Designing a nanobody against a PD-(D/E)XK endonuclease-like protein

This site poses a problem of mixed chemistry. On the target, a PD-(D/E)XK endonuclease-like domain-containing protein from Bacteroidota, greasy side chains on a helix and nearby strands lie among charged residues and exposed backbone groups. A binder has to cover the former without depriving the latter of water or hydrogen-bond partners. All structures here are predictions, and every effect on binding is computed from them, not measured.

Target sequence: MNIVQHPKLSPLFQASEKVLNERDIITPERILRPDRINIHRDRSVTIIDYKTGSPKEQYEYQINSYAMVLQDMGYRVKEKLLVYSNHDKIVINKT

Starting nanobody: QVQLQESGGGLVQPGGSLRLSCAASGRTDNIGPMSWFRQAPGKEREFVATAYRSSGSTFYADSVQGRFTVSRDNAKNTVYLQMNSLKPEDTAVYYCAIYGLDPDFRLTIYWGQGTQVTVSS

A model of the two together, with the target as the first chain:
């Protein structure tokens, strides 16, 4: 099963979604680039960051920094997803 | 669609003070954090300070903590940087930066043109 066929992720790849890939985000410490931001019609957003290897605390700090910026711009953050792709296995960590 | 105009740069002696301003105009309905960066000759652009709109939270680089103060006037969509106890190593072009939302709801980083700060005897 690949990322676009995963039941929790497949709705985020529909053609009707507005998507921001590899866009820079200014955080308190630096400019960061999340892998994917889906902007929904109700002005909520889903943030997706793809990772390999093991979960790290710094990944949660990073995605929370993206959420802080988007919330300050007036978006509602619906979900923050860290997607781990190891040995053909996909693990989704909602934060 | 968002335009940034910095002002307030100049030449100052070590220990002196300057106040920078950056006004955002155009489409300003989704402005979030307003940030200051700087770039010295031959160096990479570095973070200086950020002021968040809603929480009022401020963040600073270690090198300026205690000497610089960022503030903002949300009614004017303007961010300020009060720079005190200036040192020669603060010499740089200072840039204002924000996210803006274009008509297609794409997030775009807008940079100002920069304002020169020179700290020299």
């Amino acid at each position: 099963m690949n990322i676009v066929q995963h039941p929790k992720l497949s709705p985020l790849f529909q053609a009707s979604e507005k998507v921001l890939n590899e866009r820079d985000i200014i955080t308190p410490e630096r400019i960061l680039r999340p892998d994917r931001i889906n902007i929904h019609r109700d002005r909520s957003v889903t943030i997706i960051d793809y990772k390999t290897g093991s979960p790290k605390e710094q990944y949660e700090y990073q995605i929370n920094s993206y959420a802080m910026v988007l919330q300050d711009m007036g978006y509602r953050v619906k979900e923050k997803l860290l997607v781990y792709s190891n040995h053909d296995k996909i693990v989704i960590n909602k934060t | 669609q968002v335009q940034l105009q910095e002002s307030g740069g100049g030449l100052v002696q070590p220990g002196g003070s300057l106040r920078l301003s950056c006004a955002a105009s155009g489409r300003t309905d989704n402005i979030g954090p307003m940030s200051w960066f700087r770039q010295a000759p031959g160096k990479e652009r570095e973070f200086v300070a950020t002021a968040y709109r809603s929480s009022g939270s401020t963040f600073y680089a270690d090198s300026v903590q205690g000497r610089f103060t960022v503030s903002r006037d949300n009614a004017k969509n303007t961010v300020y940087l009060q720079m005190n106890s200036l040192k020669p190593e603060d010499t740089a072009v200072y840039y204002c930066a924000i996210y803006g939302l274009d008509p297609d709801f794409r997030l775009t980083i807008y940079w100002g043109q920069g304002t020169q700060v020179t700290v020299s005897s």

Numbering is sequential along each chain, not by an antibody scheme. Every substitution is in the nanobody, and each mutant is made from and compared with the running best, initially the starting design.

1. What happens when CDR3 takes Y99T and F105S? The pair is predicted to boost binding and becomes the running best. Tyr99 hydrogen-bonded to the backbone of target Asp24 and Ile25; the smaller Thr99 bonds to that of Ile26 and still packs against Ile25, Val69 and Met73. Phe105 lay against target Lys18, whereas Ser105 only grazes Leu20. The binder's Leu101 now reaches target Met73. Less bulk may let the loop settle, though either substitution could be responsible.

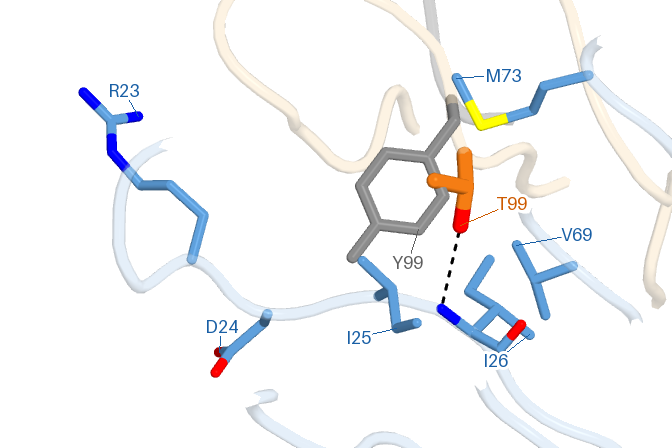
Y99T beside target Asp24, Ile25, Ile26, Val69 and Met73, with the old side chain gray, the new one orange and target residues blue. In every panel, a dashed line is a polar contact in that particular model; the text follows the consensus of the predictions, so the two can differ.

2. How does N30G in CDR1 fare with I109Q in CDR3? The modelled interaction gets weaker. Gly30 cannot make Asn30's hydrogen bond to the target's Met73 backbone. Gln109 keeps Ile109's contacts with target Asp24, Ile26 and Ile31 but loses Ile25, and its amide is probably a poor match for so many isoleucines. Both are dropped.

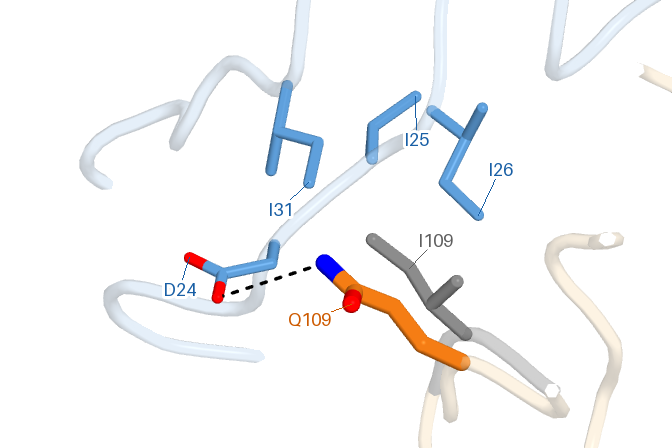
I109Q with target Asp24, Ile25, Ile26 and Ile31.

3. What do G100M and L107V do in CDR3? They are expected to hurt and are not kept. Met100, like the glycine, hardly meets target Met73. The shorter Val107 holds target Leu20 and Ile25 but loses Met73. The binder's Asn30 and Leu101 also let go of that methionine, so poorer coverage of it may be the cost.

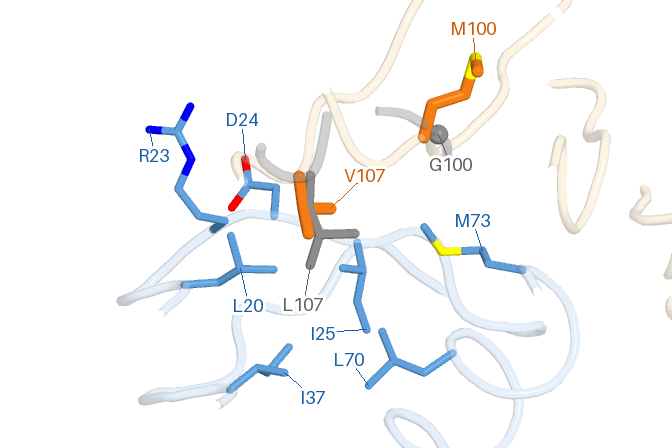
L107V and G100M near target Leu20, Ile25, Leu70 and Met73.

4. What does N30R alone do in CDR1? Predicted binding is essentially unchanged, and the running best stays. Arg30 keeps the hydrogen bond to the target's Met73 backbone, adds one to Gly74 and packs against Tyr75. It also brings positive charge near target Arg43, which may cancel those gains.

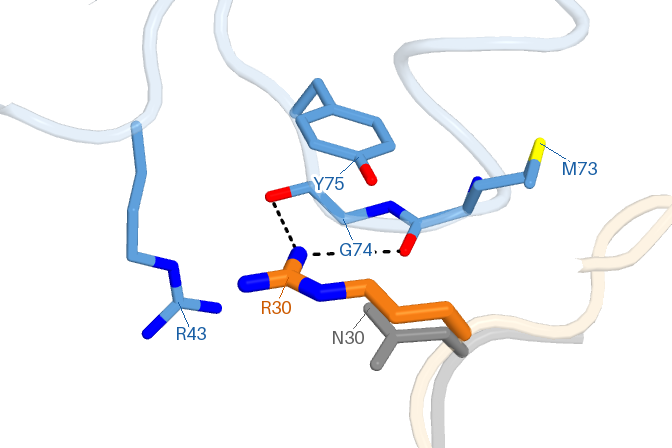
N30R with target Arg43, Met73, Gly74 and Tyr75.

5. What follows from G32V in CDR1 plus G100E in CDR3? The mutant scores far below the running best and is discarded. Both glycines only brushed the target helix, Gly32 at Asp72 and Met73 and Gly100 at Met73. The mutant cannot be placed reliably on the target. Either new side chain might crowd the helix or distort its own loop.

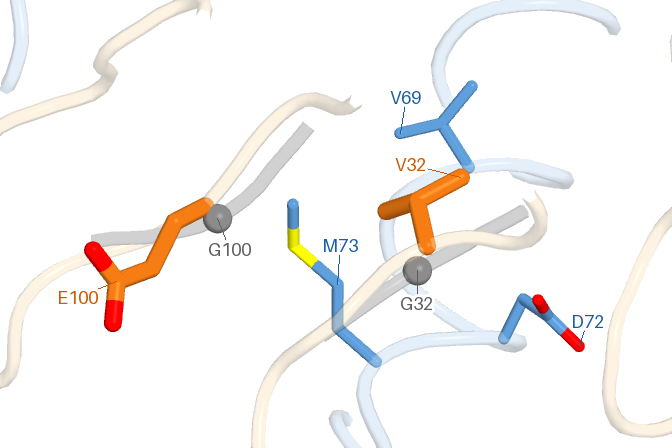
G32V and G100E near target Val69, Asp72 and Met73.

6. What is the effect of Y52F in CDR2? It is expected to help and joins the running best. The ring packs against target Pro28, Met68 and Asp72 with or without its hydroxyl, while the binder's Thr50 gains contact with target Pro28 and Phe59 with target Glu29. The hydroxyl had no evident bonding partner there, so removing it plausibly allows a snugger fit.

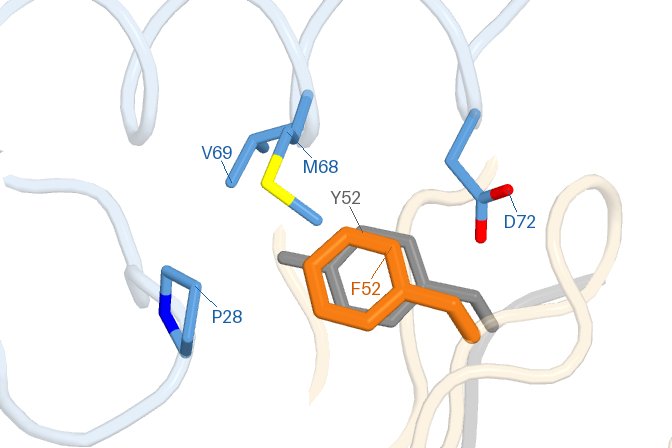
Y52F with target Pro28, Met68, Val69 and Asp72.

7. How about G32R in CDR1 with L101Q in CDR3? Predicted binding diminishes sharply, and neither is kept. Gly32 skimmed target Val69, Asp72 and Met73, and Leu101 packed against Met73; afterwards no dependable complex emerges. Arginine may be too big for its spot, or glutamine too polar to cover methionine.

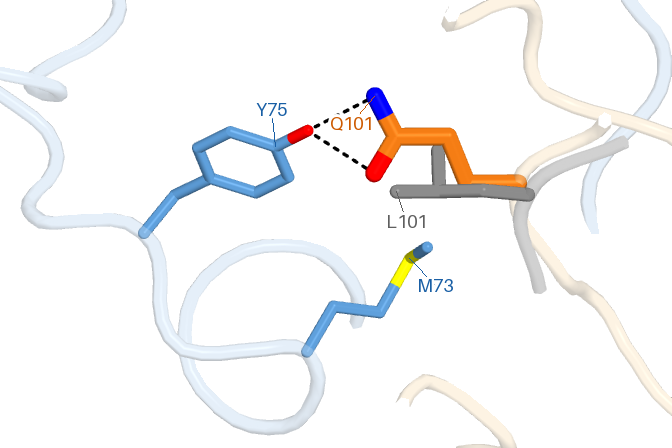
L101Q beside target Met73 and Tyr75.

8. What comes of G100E with L107S in CDR3? The modelled interaction gets stronger, and both are carried forward. Glu100 still only grazes target Met73, and Ser107 gives up Leu107's packing on target Leu20, Ile25 and Met73. The gain seems indirect: the binder's Leu101 spreads onto target Leu20, Leu70 and Tyr75, and its Arg106 no longer crowds the like-charged target Arg23. This apparently outweighs hydrogen bonds lost by the binder's Asn30 and Ser54. Since Glu100 is tolerated here, Val32 becomes the likelier problem in mutant 5.

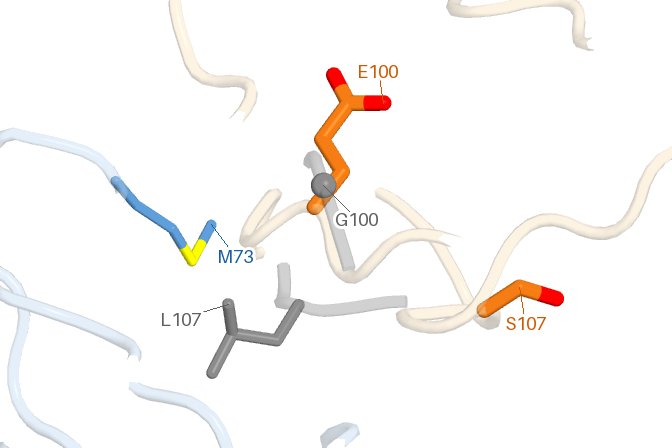
L107S and G100E near target Met73, with the old binder laid onto the new pose.

9. What does I109A alone do in CDR3? It is predicted to diminish binding, so isoleucine stays. Ile109 spans target Asp24, Ile25, Ile26 and Ile31, while alanine reaches only Ile26. The binder's Thr50, Phe52 and Phe59 lose contacts too, suggesting that this branched, nonpolar side chain steadies the wider interface.

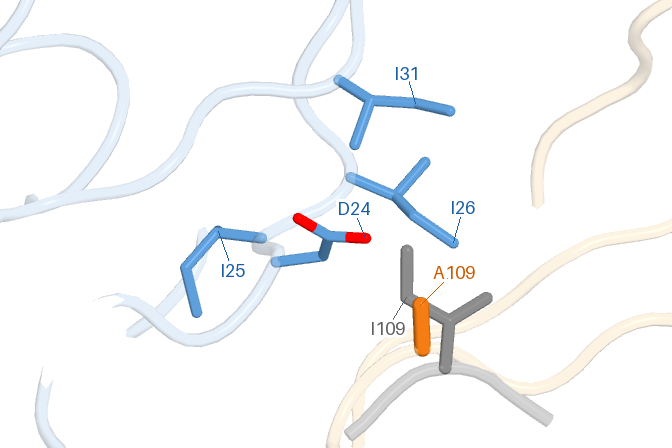
I109A with target Asp24, Ile25, Ile26 and Ile31.

10. How do P33R in CDR1 and D102Y in CDR3 perform? They are expected to hurt badly and are set aside. Pro33 rested on target Val69 and Asp72, while Asp102 scarcely reached target Leu20 and Arg23. The mutant has no trustworthy bound arrangement. Replacing a compact, rigid contact residue with a long, charged one is the more obvious suspect, but the tyrosine may contribute.

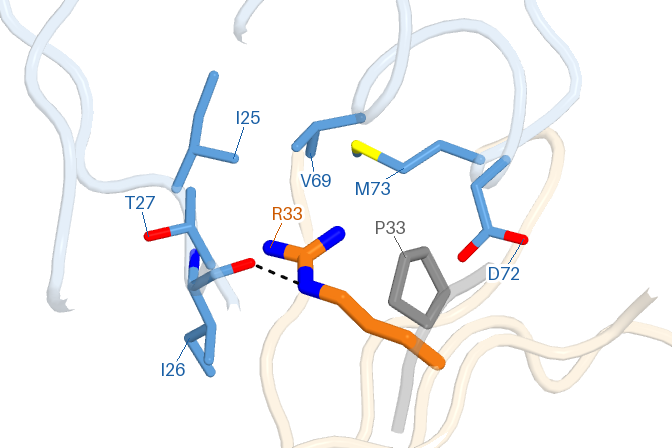
P33R near target Ile26, Val69, Asp72 and Met73.

11. What happens with T108F and I109Q in CDR3? The modelled interaction gets much weaker, leaving the running best in place. Phe108 still touches target Arg23 but lacks Thr108's hydrogen bond to the Asp24 backbone. Gln109 retains only target Ile26, and the same CDR2 contacts vanish as with I109A. That resemblance implicates position 109 without clearing the phenylalanine.

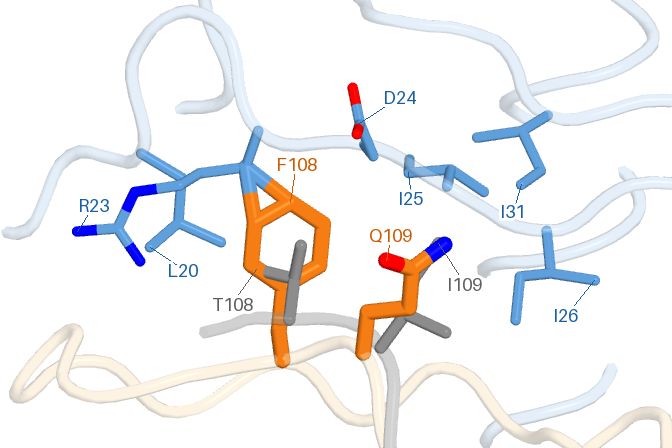
I109Q and T108F with target Arg23, Asp24, Ile25, Ile26 and Ile31.

12. What is the effect of R106A in CDR3? The mutant scores about level with the running best and is not adopted. Arginine and alanine alike make only glancing contact with target Arg23, so this side chain appears to contribute little in the current arrangement.

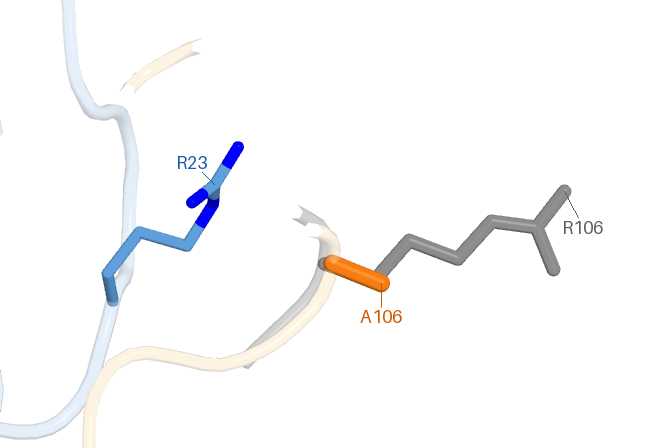
R106A beside target Arg23.

13. How does N30R in CDR1 combine with I109E in CDR3? The pair is predicted to diminish binding greatly and is dropped. Asn30, by now hydrogen-bonded to target Arg43, gives way to a like charge. Glu109 loses target Ile25 and sets a negative charge beside Asp24. N30R was neutral earlier, which points toward the glutamate, although its surroundings have since shifted and both repulsions may count.

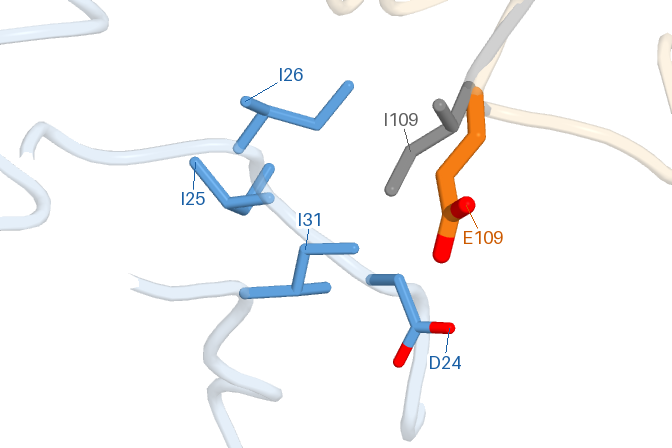
I109E with target Asp24, Ile25, Ile26 and Ile31.

14. What about G32S in CDR1 and S55V in CDR2? They score below the running best and are not retained. Unlike glycine, Ser32 hydrogen-bonds to target Asp72 and packs against it and Met73, while Val55 loses Ser55's faint touch on Asp72. The binder's Pro33 comes off Asp72 as well, so the new bond may come at the expense of existing packing.

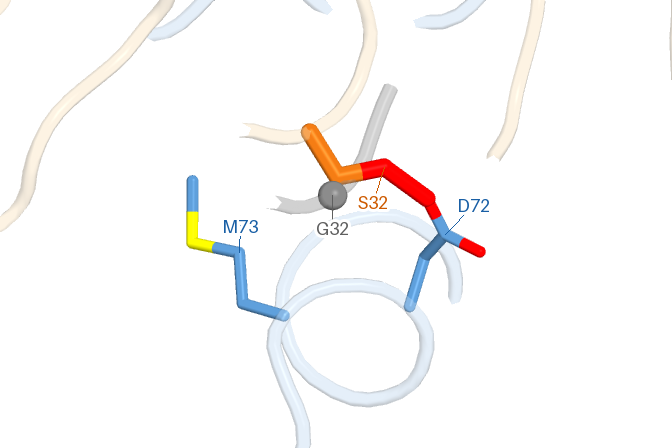
G32S beside target Asp72 and Met73.

15. What results from S54Y in CDR2 with T99L in CDR3? The modelled interaction weakens, so both are discarded. Tyr54 keeps the backbone hydrogen bond to target Asp72 and adds packing there and on Met73. Leu99 adds packing on target Ile26 but cannot bond to its backbone as Thr99 does, and the binder's Phe37 loses Ile26. The extra bulk may not repay these losses.

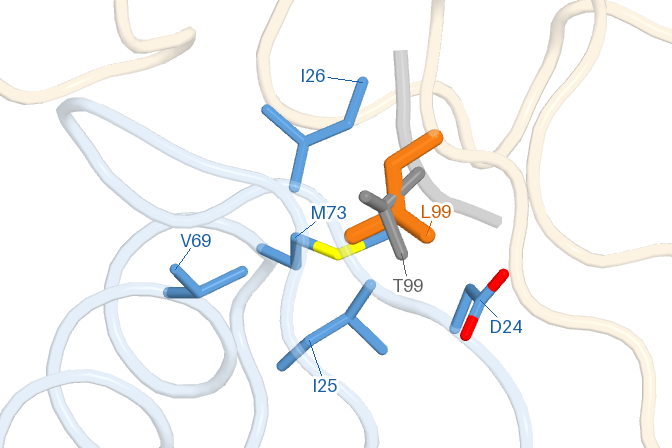
T99L with target Ile25, Ile26, Val69 and Met73.

16. How do G32L in CDR1 and I98S in CDR3 fare? The mutant scores well below the running best and goes no further. Leu32 only brushes target Asp72, and position 98 barely meets target Ile26 before or after. The binder's Pro33, however, loses both target Val69 and Asp72. Leucine may push CDR1 off the helix, or serine may undermine the base of CDR3.

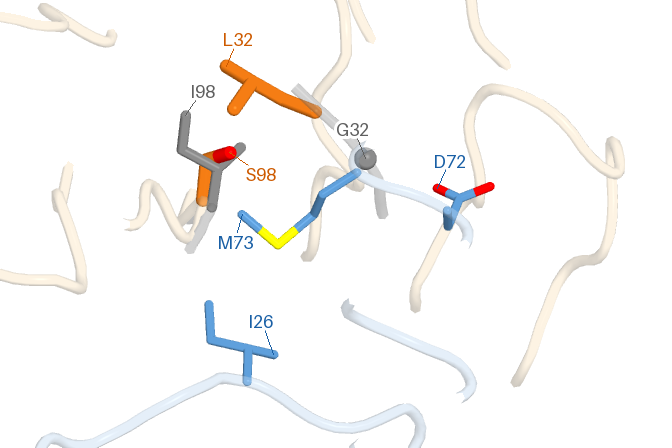
G32L and I98S near target Ile26, Asp72 and Met73.

17. What do F52S in CDR2 and T108I in CDR3 bring? They are expected to hurt severely, and neither stays. Phe52 covered target Pro28, Met68, Val69 and Asp72, while Thr108 touched target Arg23 and bonded to the Asp24 backbone. No convincing complex is predicted afterwards. Serine cannot fill the space of an aromatic ring, the likeliest cause, though T108I is not tested separately.

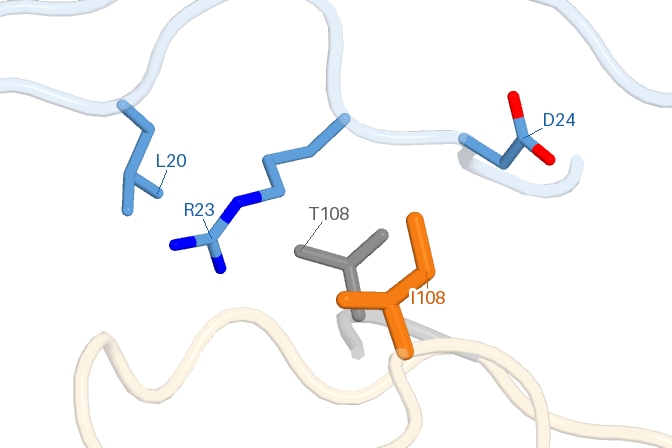
T108I near target Leu20, Arg23 and Asp24.

18. What happens when N30G in CDR1 accompanies T108L in CDR3? The pair is predicted to boost binding and becomes the running best. Gly30 gives up the hydrogen bond to target Arg43, and Leu108 the one to the target's Asp24 backbone. In exchange, Leu108 packs against target Leu20 as well as Arg23, and the backbone of the binder's Arg106 bonds to Arg23. This added nonpolar cover may explain the gain. The tolerance of Gly30 also suggests that I109Q was the liability in mutant 2.

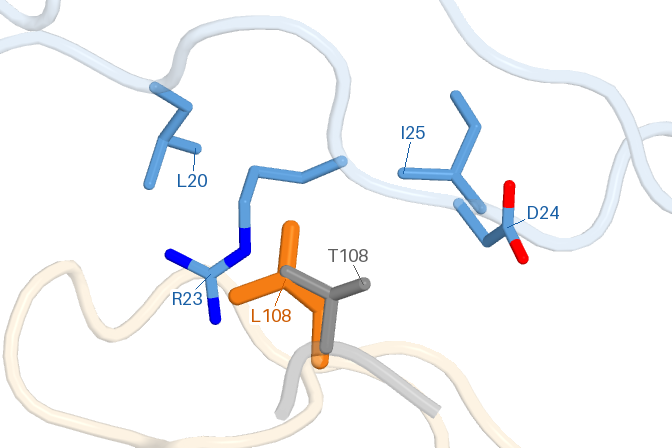
T108L with target Leu20, Arg23, Asp24 and Ile25.

19. What is the effect of T99I with P103A in CDR3? The modelled interaction gets far weaker, and both are dropped. Ile99 adds packing on target Ile26 and Met73 but, like leucine, forfeits the hydrogen bond to the Ile26 backbone. Ala103 touches target Lys18 instead of Pro103's partners, Leu20 and Ile39. Losing the bond, the proline's packing or its rigidity could each matter.

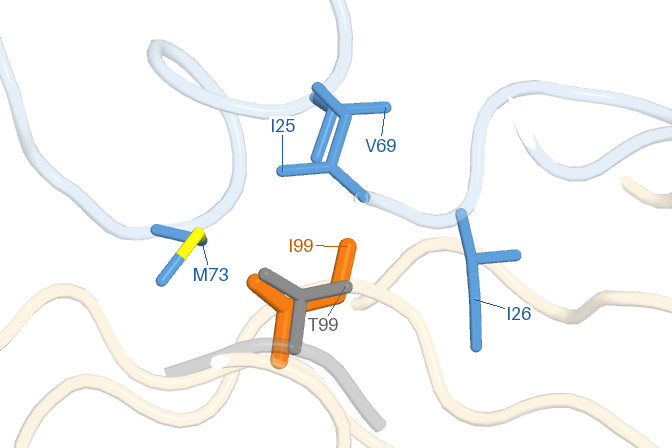
T99I with target Ile25, Ile26, Val69 and Met73.

The best design overall is mutant 18, which scores far above the start and has a confidently predicted interface. It carries N30G, Y52F, Y99T, G100E, F105S, L107S and T108L.

Final nanobody: QVQLQESGGGLVQPGGSLRLSCAASGRTDGIGPMSWFRQAPGKEREFVATAFRSSGSTFYADSVQGRFTVSRDNAKNTVYLQMNSLKPEDTAVYYCAITELDPDSRSLIYWGQGTQVTVSS

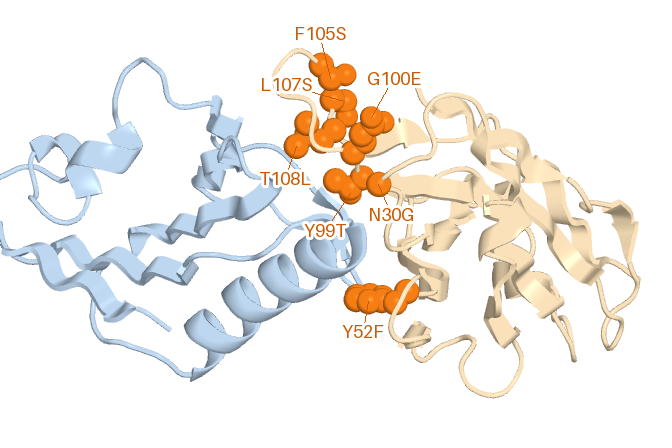
The whole final complex, with the target pale blue, the binder pale orange and side chains that differ from the start as orange spheres.

The predictions favor well-fitted nonpolar side chains at the binder's main contacts. Single substitutions support two directly: Ile109 against target Asp24, Ile25, Ile26 and Ile31, and Phe52 against target Pro28, Met68 and Asp72. Evidence from paired substitutions favors Leu101 across target Leu20, Ile39, Leu70, Met73 and Tyr75, with Pro103 and Leu108 helping to cover Leu20, and compact Pro33 on target Val69 and Asp72. The binder's Phe37, Phe47, Phe59 and Trp111, never varied, cover target Ile26, Pro28, Glu29 and Ile31.

The favored hydrogen bonds mostly involve backbone. Position 99 seems to want a small donor, threonine, for the target's Ile26 backbone. The binder's Thr50 bonds to the target's Pro28 backbone, its Arg53 and Ser54 main chain to target Asp72, and its Ser105 and Arg106 main chain to target Arg23.

The predictions argue against a small, polar or acidic residue at binder position 109, and against replacing Gly32, although that was only tried in pairs. They also suggest avoiding larger, purely greasy residues at 99. Added contacts alone are a poor guide, since several mutants gain some and still score lower.